# Shaping a nanobody against a UPF0235 protein

The target is UPF0235 protein ENV50_00220 from an Armatimonadota bacterium: MAKGGPPKTATVRVRVQPRASTNQVVGVRDGVLCVRLTAPPVEGAANQACVEFVAEALGLRRSQVKIASGQKSRDKVLAVESITQAQLDAALSKLASSMAGAPTSTE

The binder starts as this nanobody, numbered sequentially along its chain: QVQLQESGGGLVQAGGSLRLSCAASGNTFNIRLTGWYRQAPGKERELVAGIYRRGLTMYADSVKGRFTISRDNAKNTVYLQMNSLKPEDTAVYYCAVNPLIIEPGAEAYDYWGQGTQVTVSS

This is the structural model for those sequences.
């Protein structure tokens, strides 16, 4: 049986490479979204950038996404509201598939 | 409804450069991701590069360091600068919007241009 019930809350693991020359999605490896960000790693600005860019990469609103843990670490866990874990995992899988050369151009 | 018009394709010798443009018109304010894809005869269509609304980019490994995607928001136009071209880059290049997005509560749609041929001679 599908689990019923709001609220919908999911998590995504993110690995951040700071001080990059550009903001880039590197890929998804073992369920971890890997990004390179221009922001430096030691200020709230880096965490804000991570939330903003991860939300954008996954097609989420900025307000849905918060850092749950790893505020001072390259390995972060982000909490995502209003989405099930299955939906978030599917979005990650679609992104990973697209970057491996299997585009999602079908309807 | 979004209309995409690609331009900038053509014939170029190996080592040369081309700049592709993708101009978007229509209801463009909901575009989150614009991507360039390519398809060579007998091969699957593959991602080349993408750019999100806020400037986050992604590139296929085969083009990193050679191709640069950029956007001019005032013109609703996305560019693909292709440098150090190789015969393997020969393909029809397609511009597409929202091809990777799965967003809860939003319409999941893809709009594609008609493609522009890039031919790289050795």
């Amino acid at each position: 049986m599908a689990k019923g019930g709001p609220p919908k809350t999911a998590t995504v693991r993110v690995r951040v490479q700071p001080r990059a020359s550009t903001n880039q999605v590197v890929g998804v490896r073992d369920g971890v979204l890997c990004v390179r960000l221009t922001a430096p790693p030691v200020e709230g600005a880096a965490n804000q950038a991570c939330v903003e860019f991860v939300a954008e990469a996954l097609g989420l609103r900025r307000s849905q996404v918060k850092i749950a843990s790893g505020q001072k670490s390259r390995d972060k866990v982000l909490a995502v509201e209003s989405i099930t874990q299955a939906q978030l995992d599917a979005a990650l899988s679609k992104l990973a598939s697209s970057m491996a050369g299997a585009p999602t151009s079908t309807e | 409804q979004v209309q995409l018009q690609e331009s900038g394709g053509g014939l170029v010798q190996a080592g040369g450069s081309l700049r592709l443009s993708c101009a978007a018109s229509g209801n463009t304010f909901n575009i989150r991701l614009t991507g360039w894809y390519r398809q060579a005869p007998g091969k699957e269509r593959e991602l080349v590069a993408g750019i999100y609304r806020r400037g986050l980019t992604m590139y296929a490994d085969s083009v990193k360091g050679r191709f640069t995607i950029s956007r001019d928001n005032a013109k609703n136009t996305v560019y693909l600068q292709m440098n150090s071209l190789k015969p393997e880059d020969t393909a029809v290049y397609y511009c597409a919007v929202n091809p990777l997005i799965i967003e809860p509560g939003a319409e999941a749609y893809d709009y594609w241009g008609q493609g522009t041929q890039v031919t790289v001679s050795s």

The target site spans helical residues around E52–A57 and L95–A100, a strand at Q24–V26, and nearby loops, including the C-terminal tail. The binder's CDR2 initially meets the strand and the E52–A57 helix, its framework touches target M99 and P103, and CDR3 reaches target I83. All structures and binding outcomes here are predictions drawn from modeled interfaces, not measurements.

## 1. R53A/L56I

What happens if CDR2 takes R53A/L56I? The candidate ranks far worse than the start, with no reliable pose. Binder R53 only grazes target E56, but binder L56 nestles against target N23, Q24, V25, F53 and A57. Isoleucine branches nearer the backbone and may fit there poorly, though either change could be responsible.

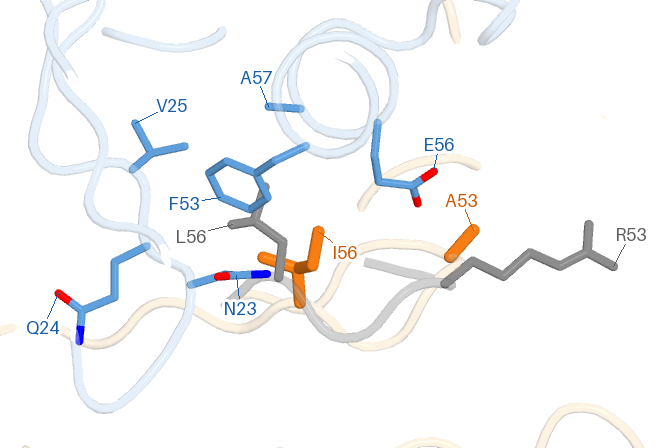
R53A/L56I near target N23–V25, F53, E56 and A57, with old side chains gray, new ones orange and target residues blue. In every panel, a dashed line is a polar contact in that particular model; the text counts only contacts that most of the models share.

## 2. G55L/I102V

How does G55L in CDR2 fare alongside I102V in CDR3? Predicted binding is much weaker, and the placement is uncertain. Binder G55 brushes target N23 and E56, while binder I102 brushes target L58 and A91. Such light contacts explain little, but glycine may permit a turn that leucine resists.

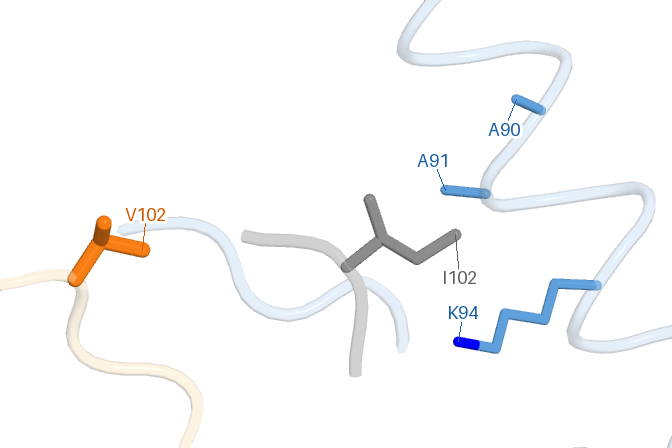
I102V, overlaid on the earlier pose, near target A90, A91 and K94.

## 3. R53Y/G55H

What do two rings, R53Y/G55H, do in CDR2? The pair is computed to be highly unfavorable and yields no dependable pose. Both original residues only skim the target around E56, so the rings may disturb the loop's shape or crowd the helix.

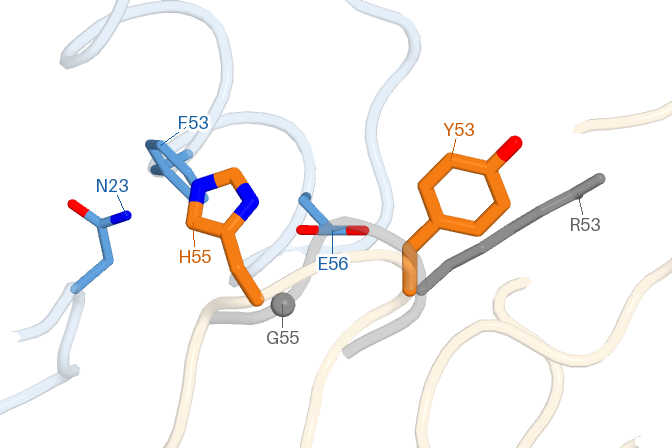
R53Y/G55H, overlaid on the earlier pose, near target N23, F53 and E56.

## 4. Y52Q/I101Q

And glutamine in both loops, Y52Q/I101Q? This ranks far worse, without a settled pose. Binder Y52 lies against target E56 and A57 and hydrogen-bonds to the A57 backbone. Glutamine can hydrogen-bond but lacks the broad ring. Since I101 has no lasting contact, Y52Q is the likelier cause.

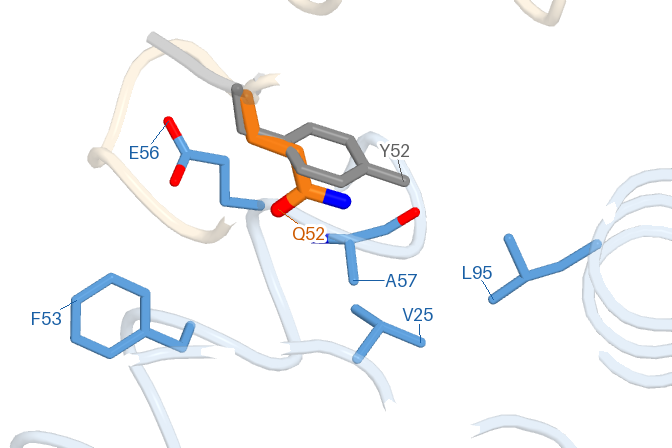
Y52Q, overlaid on the earlier pose, near target V25, F53, E56, A57 and L95.

## 5. R53Y/L56F

What follows from the aromatic pair R53Y/L56F? It is predicted to weaken binding greatly, leaving the pose unresolved. Phenylalanine keeps binder position 56 hydrophobic, yet may not fit leucine's space between target V25 and F53. R53Y, shared with candidate 3, is also a suspect.

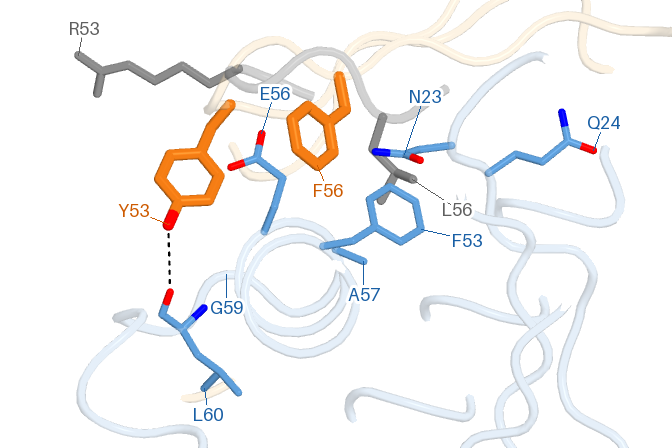
R53Y/L56F near target N23, Q24, F53, E56, A57, G59 and L60.

## 6. L100F/I101E

How does CDR3 respond to L100F/I101E? The candidate ranks worse, again with an uncertain pose. Binder L100 only grazes target K94, and I101 holds no steady contact. Added bulk or negative charge might unsettle the loop, but the contacts do not say.

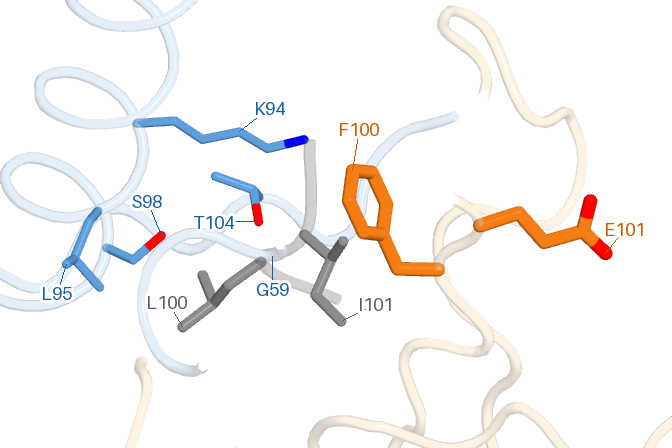
L100F/I101E, overlaid on the earlier pose, near target G59, K94, L95, S98 and T104.

## 7. Y52P/T57N

What about Y52P/T57N in CDR2? Predicted binding is far weaker, and no trustworthy pose emerges. Proline removes the tyrosine that meets the target helix. Binder T57 pairs backbone to backbone with target N23 and V25, and its side chain bonds to the N23 backbone. Asparagine may suit this strand-like geometry less well.

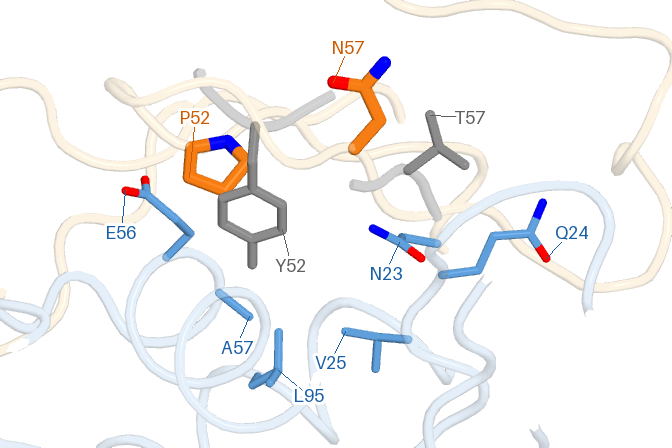
Y52P/T57N near target N23–V25, E56, A57 and L95.

## 8. R54H/L56V

Where do the shorter side chains of R54H/L56V leave the design? It ranks far worse and cannot be placed reliably. Binder R54 forms a salt bridge with target E52 and a backbone hydrogen bond to target E56. Histidine lacks arginine's reach and steady charge, while valine may underfill leucine's niche.

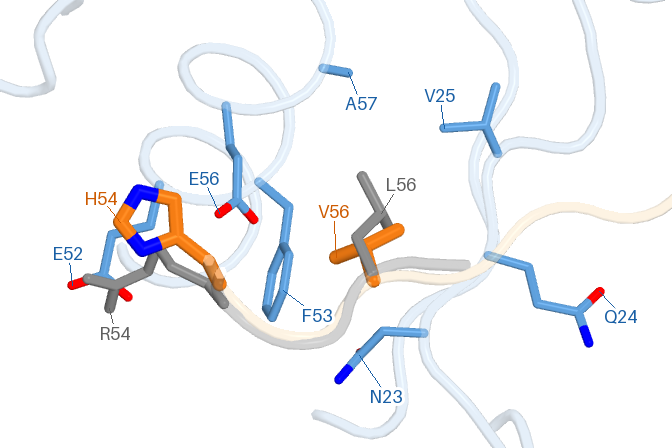
R54H/L56V, overlaid on the earlier pose, near target N23–V25, E52, F53, E56 and A57.

## 9. L56E/T57D

What does the acidic pair L56E/T57D bring to CDR2? The change is computed to be very unfavorable, with no clear pose. Glutamate would put charge against hydrophobic target V25 and F53, close to acidic target E56. Aspartate ordinarily cannot donate a hydrogen bond as threonine's hydroxyl can.

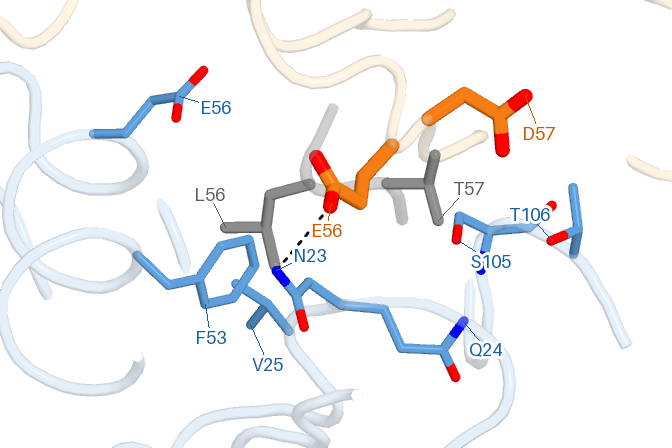
L56E/T57D near target N23–V25, F53, E56, S105 and T106.

## 10. I101P/I102V

How does I101P/I102V play out in CDR3? It ranks better and becomes the best design so far. The pose shifts: binder P101 now rests on target K94, while V102 gives up isoleucine's faint contacts with target L58 and A91. Proline may stiffen the loop helpfully, though neither change is tested alone. The presence of I102V here also points to G55L as the problem in candidate 2.

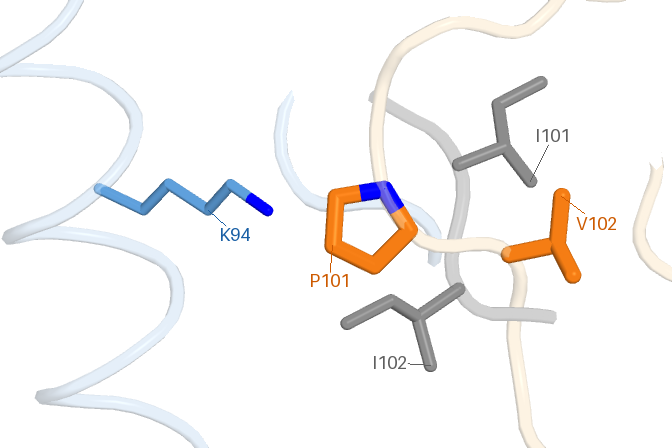
I101P/I102V near target K94, with the old binder overlaid on the new pose.

## 11. R54S/M58K

With I101P/I102V carried forward, what does R54S/M58K do in CDR2? Predicted binding is much weaker than for the best design so far, and the pose is doubtful. Binder R54 now lies along target E56 without the E52 salt bridge, so serine may mainly cost packing. Lysine puts charge where binder M58 meets hydrophobic target L95 and M99.

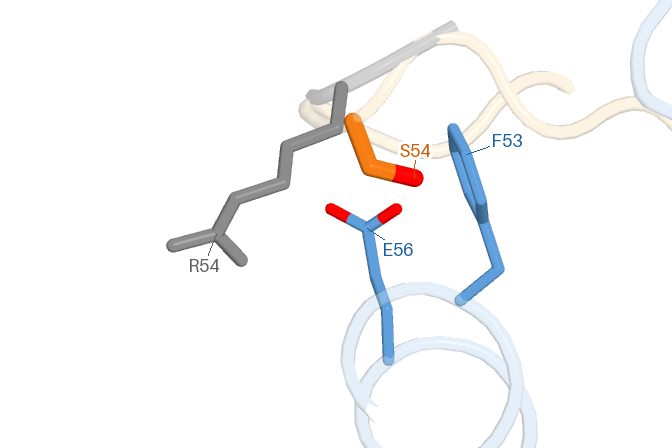
R54S, overlaid on the earlier pose, near target F53 and E56.

## 12. Y52H/E103V

What comes of Y52H in CDR2 with E103V in CDR3? The candidate ranks far worse and lacks a convincing pose. Binder E103 only brushes target G59. Histidine keeps a ring at binder position 52 but, like glutamine and proline, may not reproduce tyrosine's packing and bond to target A57.

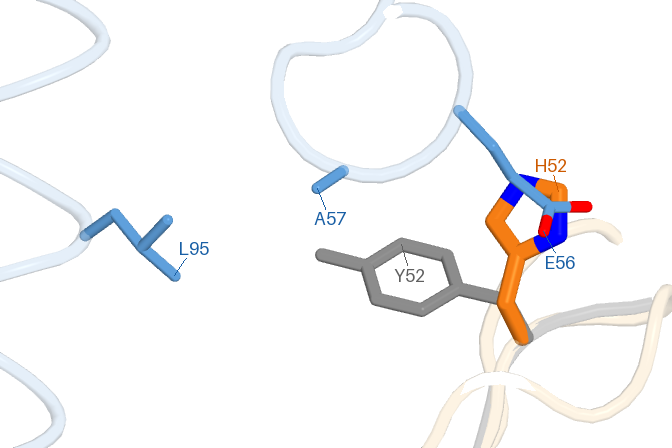
Y52H, overlaid on the earlier pose, near target E56, A57 and L95.

## 13. G55M/T57I

How about more hydrophobic surface in CDR2, through G55M/T57I? This is predicted to weaken binding sharply, with no reliable placement. Isoleucine keeps threonine's branching but loses the hydroxyl that bonds to target N23. Methionine adds bulk at the glycine beside that same target residue, and either could matter.

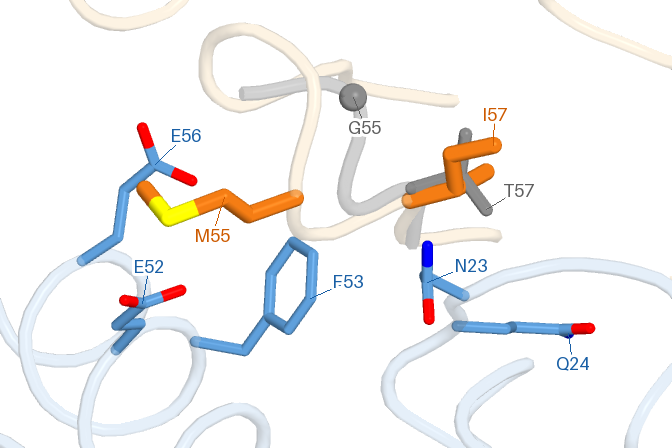
G55M/T57I, overlaid on the earlier pose, near target N23, Q24, E52, F53 and E56.

## 14. P101T/D110K

What is the effect of P101T/D110K in CDR3? Predicted binding is stronger, making this the best design so far. Binder T101 loses proline's contact with target K94, while K110 lightly touches target T104 and E107, where aspartate had no steady partner. Binder R45 and W112 gain packing on target T106, and binder M58 leaves target M99. The charge reversal may help draw in the tail's acidic end, though the two changes cannot be separated.

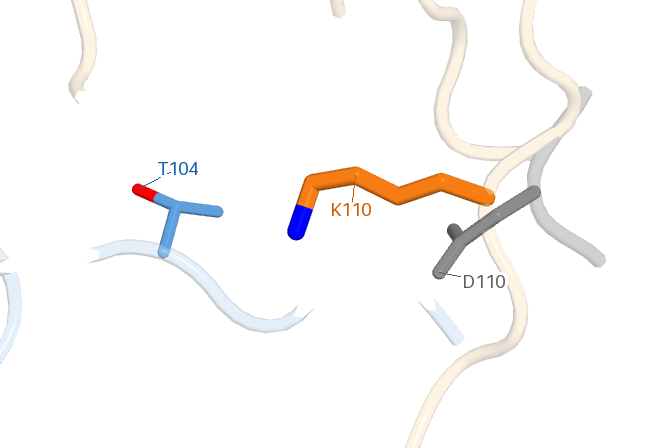
D110K near target T104.

## 15. R53H/L56R

Building on P101T/D110K, how does R53H/L56R fare in CDR2? It ranks far worse, without a credible pose. Binder R53 now makes a backbone hydrogen bond to target E56, which histidine could in principle keep. Arginine at binder position 56, like every replacement tried there, may fail to match leucine's fit against target V25 and F53.

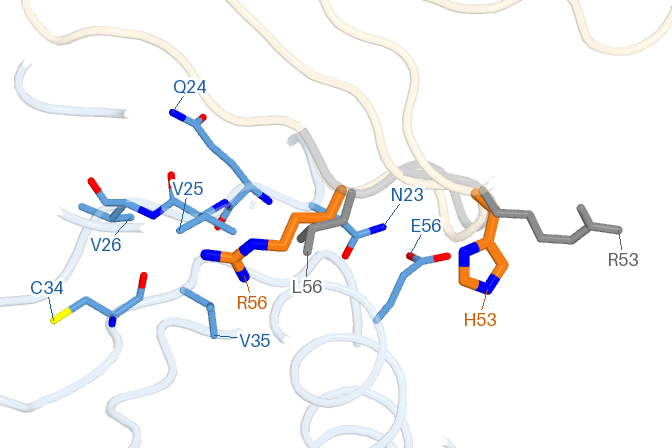
R53H/L56R, overlaid on the earlier pose, near target N23–V26, C34, V35 and E56.

## 16. R54H/G55L

What happens when R54H/G55L come together in CDR2? The pair is computed to be strongly unfavorable, and the pose is unresolved. Binder R54 lies against target F53 and E56 and bonds to E56 through its backbone. Histidine may cover less of that surface, and leucine may distort the adjoining turn.

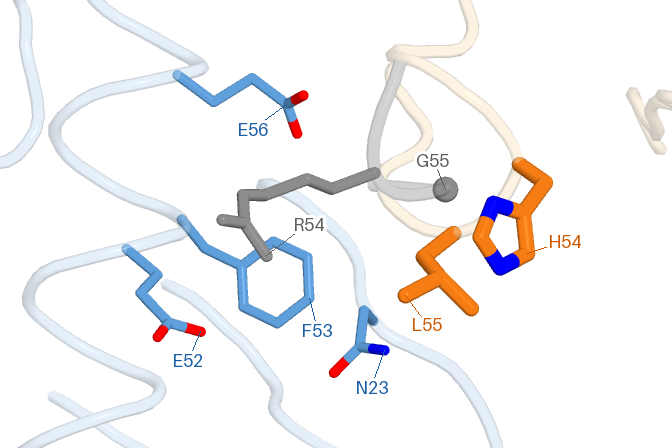
R54H/G55L, overlaid on the earlier pose, near target N23, E52, F53 and E56.

## What the target wants

The best design overall is candidate 14, which differs from the start by I101T/I102V/D110K: QVQLQESGGGLVQAGGSLRLSCAASGNTFNIRLTGWYRQAPGKERELVAGIYRRGLTMYADSVKGRFTISRDNAKNTVYLQMNSLKPEDTAVYYCAVNPLTVEPGAEAYKYWGQGTQVTVSS

It ranks far better than the start, and its modeled interface is moderately confident.

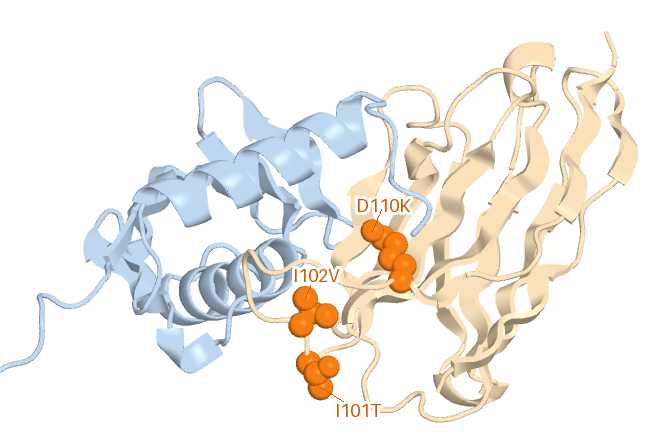
The final complex, with the target pale blue, the binder pale orange and side chains that differ from the start as orange spheres.

The predictions favor an intact CDR2. Binder Y52 supplies a ring and a hydroxyl for target E56 and A57, and R54 lays a long side chain along the same helix. Binder L56 provides a fitted hydrophobic group between helix and strand, T57 hydrogen-bonds to the strand's edge, and M58 offers nonpolar packing against target V25 and L95. R53 and G55 may preserve the loop's shape. Every candidate that alters this loop ranks far worse, although paired changes leave each position's share uncertain.

Beyond CDR2, binder P104 meets target L60 and I83, while framework residues Y37, E44, R45 and W112 hold the target's tail. The modeled gains come from CDR3 positions with little initial contact: smaller side chains at 101 and 102, and a positive charge at 110, each tested only in combination. The predictions favor exploring there, while avoiding bulk at binder position 55, charge at 56 or 58, and even close substitutes for Y52, L56 or T57.